Side-chain replacements in a nanobody against a phage transglycosylase

The target is a phage transglycosylase from Clostridium perfringens.

Target sequence: MKVNCDECKKDFEMEVKVEKINTDVERTYFICPNCSKEYTSVLTNERIRNEQTLMRKYVKEFENTDSIGRKLLLSKKIKNLSEKIAKDIAWLKEKNNY

Starting nanobody, numbered sequentially rather than by an antibody scheme: EVQLVESGGGLVQPGGSLTLSCAASGWGVNFFLDAWYRQAPGKKRELVAGIIGRIVEIYMDSVKGRFTISRDNAKNSVYLQMNSLRAEDTAVYYCTALQYNLDTPLFLYYWGQGTLVTVSS

Modelled complex:
């Protein structure tokens, strides 16, 4: 994914990296290759990572089905899961002072 | 970075109409979920309308038939047409977007700053 760096104003291709902060919490981030500015995209714990894995499954199923009925069912699941993930991420971010 | 900017809020009479706009700027504007949420003072934030996979539109029951969500892919913008407005529609309206990547653990949730809609006689 192409991004524009806030610091040096150059475009680059985002390369996502993952770093363990502790035994449970991981930081997903990327770095501007031109000026080395780091961007933290999200903190996750095991619960959030499991939710994200389920979301990837739902999105893949949504894109691969031609059935409108199946798309509608998956849409409800995707909406509900997205709200749960957003709430859990916000909680974890505040707990870790991000 | 990606920013979502809402506009179109304001003061309107009951029965009136407003169009809210949400413009996305910055990187990677191909979102899987686009949504409008609202929050009235002292109330929980609630989903108003959404577009999933650029195909499926969803609406909360109280706005069905009155509100319409749409997307202009060329402008990377999402709109909420609000008709037959009622006092209970008074809230701060937020646009949101979900961007994800199948190949990495990247999940990016974006929220706008909000735009106030006041429906008052």
């Amino acid at each position: 994914m192409k991004v524009n760096c806030d610091e040096c104003k150059k475009d680059f291709e985002m390369e996502v990296k993952v770093e363990k902060i502790n035994t449970d919490v991981e930081r997903t981030y990327f770095i501007c290759p031109n000026c080395s500015k780091e961007y933290t995209s999200v903190l996750t714990n095991e619960r959030i990572r499991n939710e994200q894995t389920l979301m990837r499954k739902y999105v893949k199923e949504f894109e691969n089905t031609d059935s409108i009925g199946r798309k509608l069912l998956l849409s409800k699941k995707i909406k509900n899961l997205s709200e749960k993930i957003a709430k859990d991420i916000a909680w974890l971010k505040e707990k870790n002072n991000y | 970075e990606v920013q979502l900017v809402e506009s179109g809020g304001g003061l309107v009479q009951p029965g009136g109409s407003l169009t809210l706009s949400c413009a996305a700027s910055g990187w990677g504007v191909n979102f899987f979920l686009d949504a409008w949420y609202r929050q009235a003072p002292g109330k929980k934030r609630e989903l108003v309308a959404g577009i999933i996979g650029r195909i499926v539109e969803i609406y909360m029951d109280s706005v069905k038939g009155r509100f319409t969500i749409s997307r202009d892919n060329a402008k990377n913008s999402v709109y909420l047409q609000m008709n037959s407005l009622r006092a209970e529609d008074t809230a701060v309206y937020y646009c949101t977007a979900l961007q994800y990547n199948l190949d990495t653990p990247l999940f990016l949730y974006y929220w706008g700053q909000g735009t106030l809609v006041t429906v008052s006689s």

All structures here are modelled, and every binding outcome is a prediction drawn from them, not a measurement.

1. The first variant changes binder tryptophan 27 to serine in CDR1 and leucine 106 to isoleucine in CDR3. Predicted binding declines relative to the starting design, which serves as the reference until a variant betters it. In the reference, Trp27 lies against target Met1, Val3, Met14 and Phe30, and Leu106 against target Met14 and Val16. The variant cannot be placed reliably, but removing a large ring from this hydrophobic patch is a plausible cost.

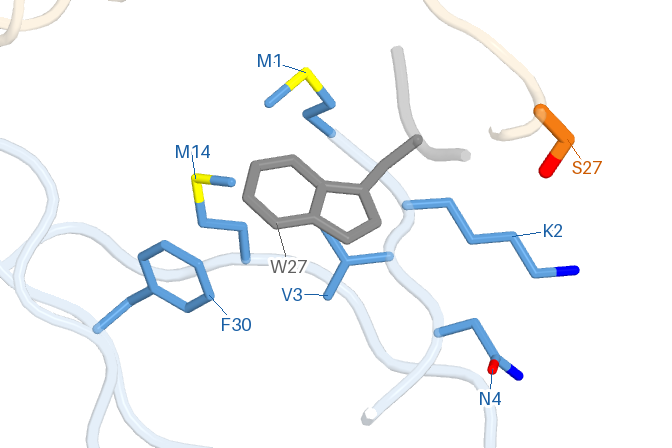
Tryptophan 27 to serine, overlaid on the reference pose near target Met1, Val3, Met14 and Phe30, with the old side chain gray, the new orange and target residues blue. Here and below, any dashes link polar atoms that lie close in one sampled model; the text follows the consensus of the predictions, so the two can differ.

2. Should the binder change tryptophan 27 to methionine and phenylalanine 32 to leucine, its predicted affinity falls. Phe32, also in CDR1, normally rests on the target's helical residues Val59, Phe62, Glu63 and Ile78. No dependable structure emerges, but since both replacements are nonpolar, hydrophobicity alone appears insufficient at one or both sites.

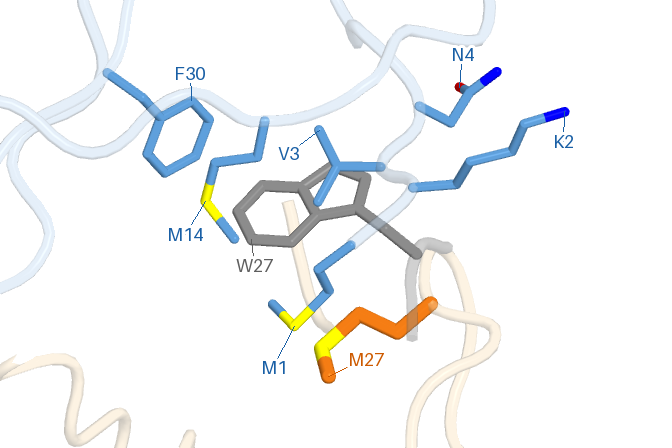
Tryptophan 27 to methionine, near target Met1, Val3, Met14 and Phe30.

3. One would expect the variant changing phenylalanine 32 to leucine and tyrosine 109 to glycine to bind more weakly than the reference. Tyr109 of CDR3 ordinarily covers target Ile85 and Ala86. The new arrangement is uncertain, though glycine offers no side chain for that surface and may loosen the loop.

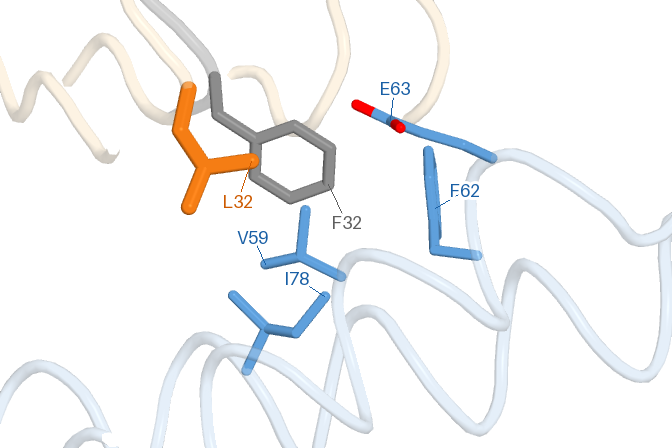
Phenylalanine 32 to leucine, near target Val59, Phe62, Glu63 and Ile78.

4. A single replacement is made in CDR2, isoleucine 52 to histidine. The predicted outcome is a decline in binding. Ile52 sits among target Phe62, Ser75 and Ile78. Histidine's contacts cannot be assigned, but its flat, polar ring probably suits this largely nonpolar site less well than an aliphatic chain.

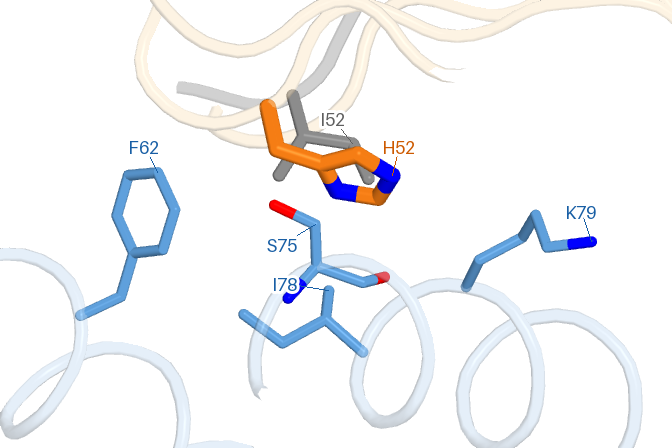
Isoleucine 52 to histidine, near target Phe62, Ser75, Ile78 and Lys79.

5. Should the binder change tryptophan 27 to serine and tyrosine 109 to serine, its computed affinity drops. The variant, which has no trustworthy pose, gives up aromatic rings at both the target's Met14 patch and its Ile85 patch. Either loss could be responsible.

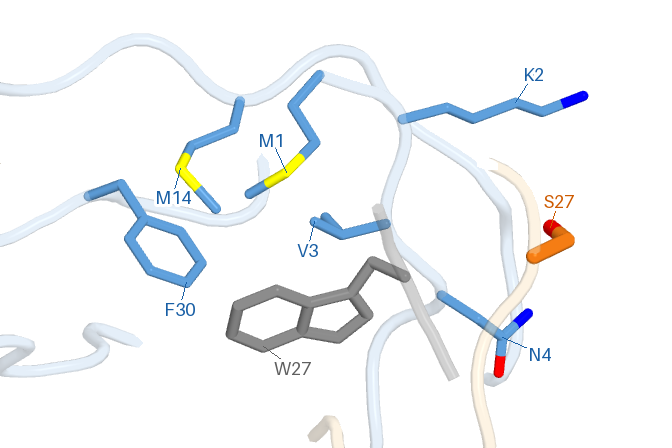
Tryptophan 27 to serine, overlaid on the reference pose near target Val3, Met14 and Phe30.

6. With glycine 53 changed to valine in CDR2 and leucine 98 to valine in CDR3, one would expect weaker binding. Gly53 only grazes target Phe62, as Leu98 does target Met55. These marginal contacts do not explain the decline, and the variant's placement is unresolved.

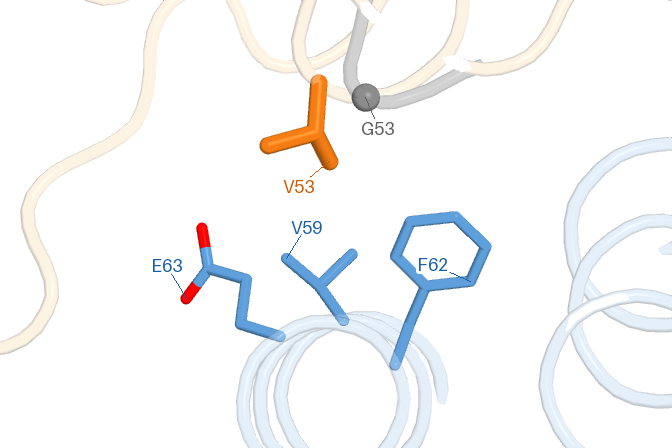
Glycine 53 to valine, near target Val59, Phe62 and Glu63.

7. The replacements are glycine 53 to serine and, in CDR3, phenylalanine 107 to tyrosine. Predicted binding is about the same, so the reference stands. Ser53 now leans on target Phe62. Phe107 meets target Gln52, Met55 and Arg56, whereas Tyr107 keeps Gln52 and makes a backbone hydrogen bond with target Ser41. Gains and losses seem to cancel.

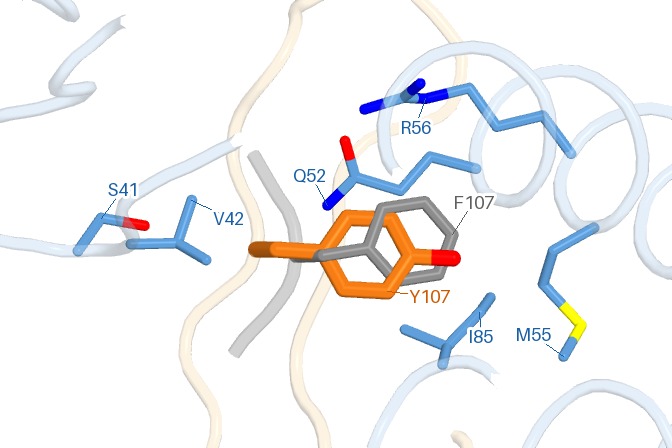
Phenylalanine 107 to tyrosine, near target Ser41, Gln52, Met55 and Arg56.

8. Should the binder change isoleucine 52 to glutamine and tyrosine 109 to serine, its modelled affinity falls. No reliable complex is obtained. Like histidine, glutamine would bring polarity toward target Phe62 and Ile78, although losing the Tyr109 ring may also contribute.

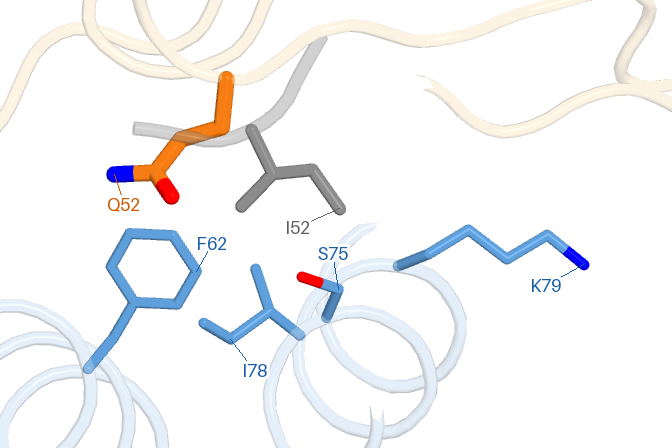
Isoleucine 52 to glutamine, overlaid on the reference pose near target Phe62, Ser75 and Ile78.

9. One would expect the variant changing leucine 33 to tyrosine in CDR1 and asparagine 101 to leucine in CDR3 to bind far more tightly. Leu33 scarcely reaches target Ser82, while Tyr33 lies along both Lys79 and Ser82. Asn101 only brushes target Arg56, while Leu101 settles against target Met1. Binder Leu98 and Pro105 also engage target Met55 and Val16, respectively. Filling underused positions probably buries more surface, though neither replacement can be credited alone. This variant becomes the reference.

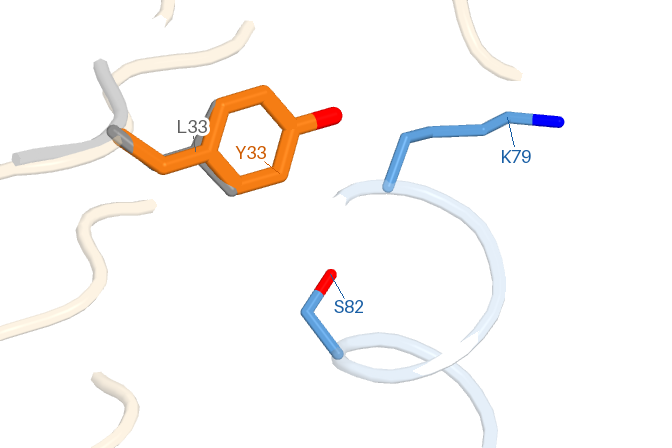
Leucine 33 to tyrosine, near target Lys79 and Ser82.

10. The next variant changes isoleucine 52 to valine and, in CDR3, tyrosine 100 to valine. The predicted outcome is an improvement. Val52 keeps target Phe62 and Ser75 and regains Ile78, a contact lost in the preceding variant. Val100 touches target Arg56 and Val59 as the tyrosine does, and binder Leu102 now reaches that arginine. Smaller side chains may let the loops seat more snugly. Both replacements pass into the reference.

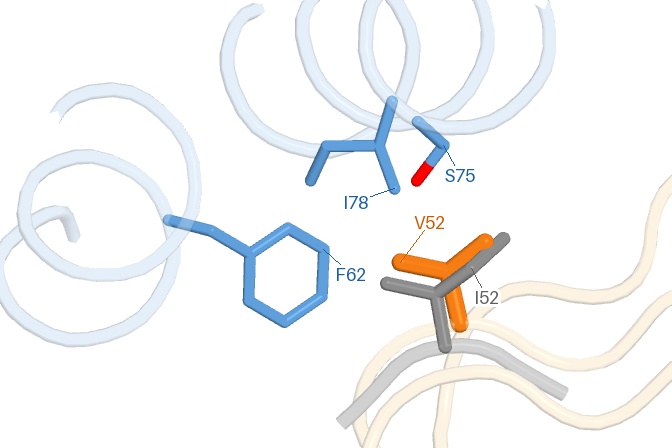
Isoleucine 52 to valine, near target Phe62, Ser75 and Ile78.

11. Should the binder change phenylalanine 32 to tryptophan and, in CDR2, isoleucine 58 to tyrosine, its predicted affinity falls sharply. Trp32 retains target Val59, Phe62 and Ile78 and forms a hydrogen bond to Glu63. Position 58 shifts from target Ser75 to Lys79, and binder Tyr109 leaves target Ser82. The contacts hardly explain so large a decline; the added bulk may strain the fit.

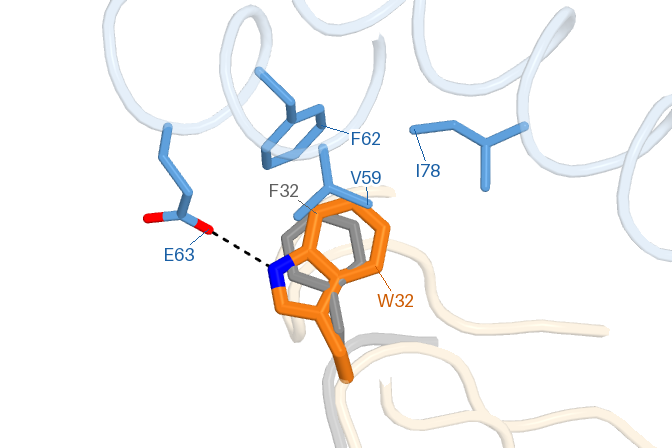
Phenylalanine 32 to tryptophan, near target Val59, Phe62, Glu63 and Ile78.

12. With phenylalanine 32 changed to tryptophan and leucine 108 to alanine in CDR3, one would expect weaker binding. Position 108 is peripheral before and after. Trp32 again bonds to target Glu63, but binder Val56 and Ile58 part from target Ser75, and Val100 from target Val59, despite gains elsewhere. Tryptophan is the common suspect in this variant and the previous one, although it is never tested alone.

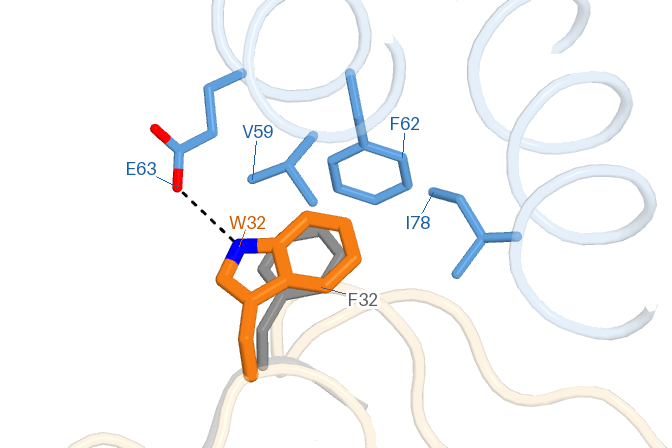
Phenylalanine 32 to tryptophan, with target Val59, Phe62, Glu63 and Ile78 alongside.

13. One replacement is made in CDR3, threonine 104 to tyrosine. Computed binding is essentially unchanged, and the reference is kept. Thr104 touches target Val16; tyrosine extends to Met1 and Met14 as well and hydrogen-bonds to the Met1 backbone. A backbone bond to target Arg56 passes from binder Leu101 to Tyr104. Added contacts evidently need not improve a prediction.

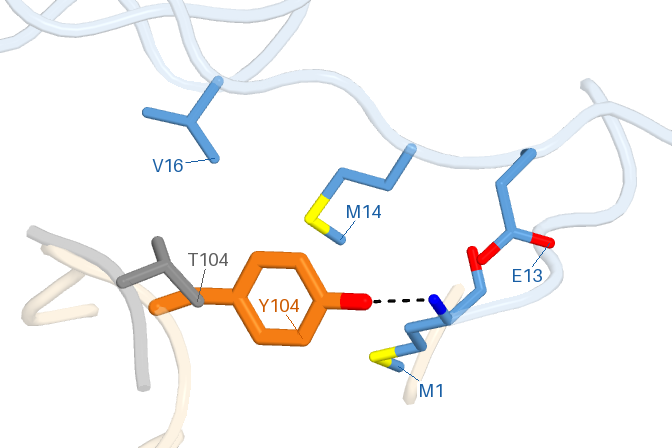
Threonine 104 to tyrosine, near target Met1, Met14 and Val16.

14. Should the binder change tyrosine 33 to isoleucine, its expected affinity decreases. Ile33 meets target Ile78 instead of Lys79 and Ser82. Binder Trp27 also loses target Met14, and binder Glu1 approaches the like-charged target Asp6. Since leucine also makes little contact here, a long, flat ring seems better able to span this stretch of helix.

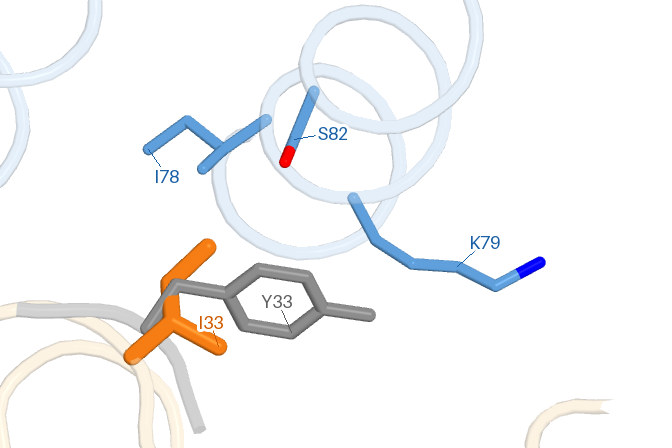
Tyrosine 33 to isoleucine, near target Ile78, Lys79 and Ser82.

15. One would expect the variant changing tryptophan 27 to methionine and valine 100 to alanine to bind less tightly. Trp27 spans target Met1, Val3, Met14, Phe30 and Tyr39, of which methionine keeps only Val3. Ala100 merely skims target Arg56 and Val59, where valine fits closely. Both replacements probably leave nonpolar surface uncovered.

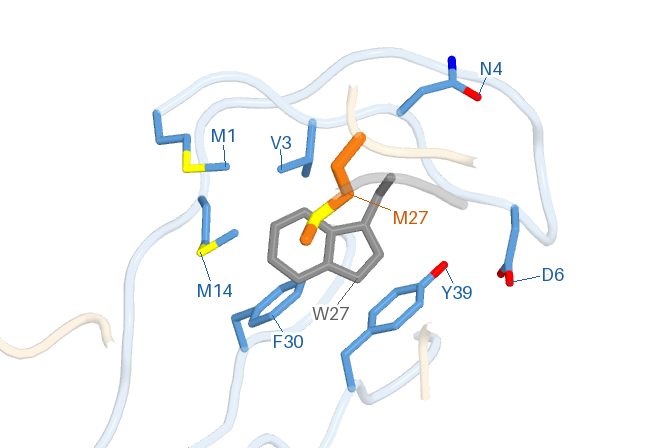
Tryptophan 27 to methionine, near target Val3, Met14, Phe30 and Tyr39.

16. The replacements are tryptophan 27 to serine and phenylalanine 107 to tyrosine. The predicted outcome is a large decline. Tyr107 preserves the contacts with target Gln52, Met55 and Ile85, but Ser27 finds no lasting partner, and binder Leu101 and Pro105 release target Met1 and Val16. Tyr107 appears tolerated in variant 7, so the missing tryptophan is the likelier cause.

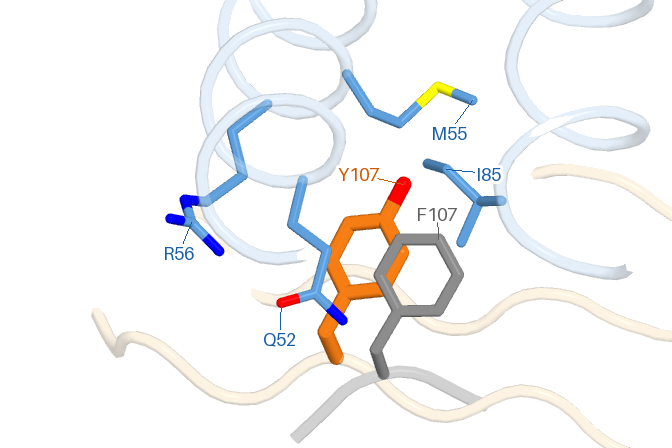
Phenylalanine 107 to tyrosine, near target Gln52, Met55 and Ile85.

17. Should the binder change phenylalanine 32 to isoleucine and phenylalanine 107 to tyrosine, its predicted affinity holds roughly steady, and neither replacement is retained. Tyr107 keeps the same neighbours, while Ile32 holds only target Val59. New contacts from binder Leu98 to target Met55 and from Leu102 to target Val59 may compensate. A ring at position 32 thus appears dispensable in this setting.

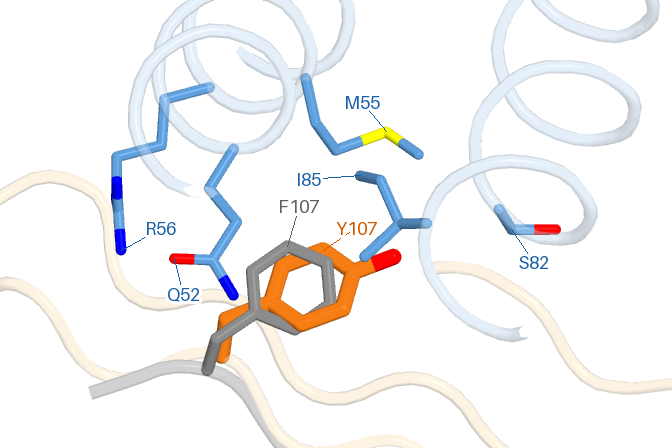
Phenylalanine 107 to tyrosine, near target Gln52, Met55, Ser82 and Ile85.

18. With phenylalanine 107 changed to leucine, one would expect tighter binding. Leucine occupies the same site among target Gln52, Met55 and Ile85. Binder Glu1, Trp27 and Leu98 gain contact with target Tyr39, Thr40 and Met55, respectively, although Leu101 loses its backbone bond to target Arg56 and Tyr109 leaves target Ser82. A compact nonpolar side chain may fit more easily between these helices. This variant becomes the reference.

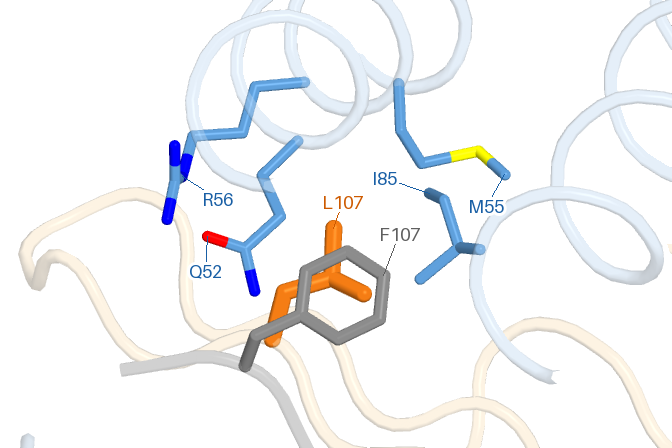
Phenylalanine 107 to leucine, near target Gln52, Met55 and Ile85.

19. Two replacements are made in CDR3, leucine 102 to isoleucine and tyrosine 110 to serine. Predicted binding declines. Leu102 lies across target Arg56, Val59 and Lys60, whereas Ile102 only grazes Glu63, perhaps because it branches closer to the backbone. Ser110 loses a faint contact with target Thr40, and binder Glu1 disengages from target Tyr39 and Thr40, so either replacement may matter.

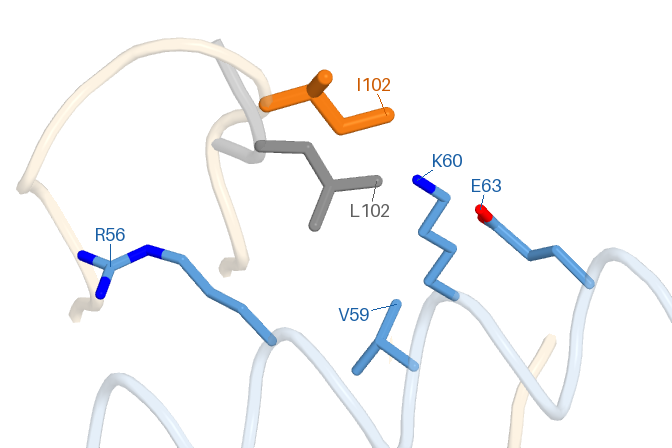
Leucine 102 to isoleucine, near target Arg56, Val59, Lys60 and Glu63.

The best design is variant 18, which is predicted to bind far more tightly than the start. It carries the new residues Tyr33, Val52, Val100, Leu101 and Leu107.

Final sequence: EVQLVESGGGLVQPGGSLTLSCAASGWGVNFFYDAWYRQAPGKKRELVAGIVGRIVEIYMDSVKGRFTISRDNAKNSVYLQMNSLRAEDTAVYYCTALQVLLDTPLLLYYWGQGTLVTVSS

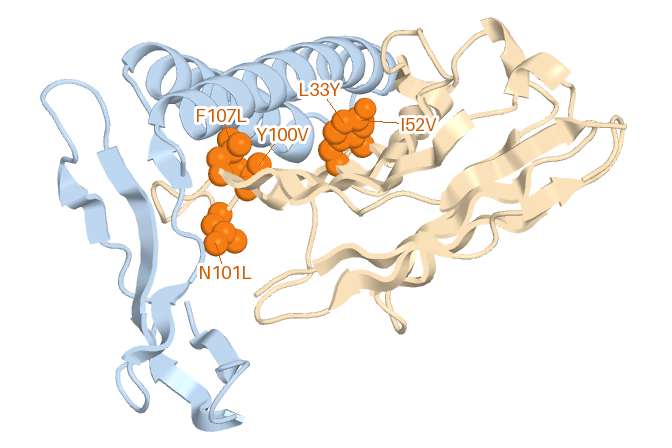
The final complex, with the target pale blue, the binder pale orange and side chains that differ from the start as orange spheres.

Against this target, the predictions favor a mostly hydrophobic interface with each side chain sized to its site. Large rings suit binder position 27, where tryptophan covers target Val3, Met14, Phe30 and Tyr39, and position 33, where tyrosine follows target Lys79 and Ser82. Aliphatic residues suit the other helical sites: Val52 by target Phe62 and Ile78, Val100 and Leu102 by target Val59, and Leu107 by target Met55 and Ile85. Binder Leu101 and Leu106 add cover around target Met14, while framework Tyr37, never varied, hydrogen-bonds to target Glu83.

The predictions disfavor shrinking binder Trp27, making position 52 polar and putting isoleucine at 33. On the weaker evidence of paired replacements, they also disfavor tryptophan at 32 and stripping the ring from Tyr109. Extra bulk or a new hydrogen bond does not by itself promise tighter predicted binding.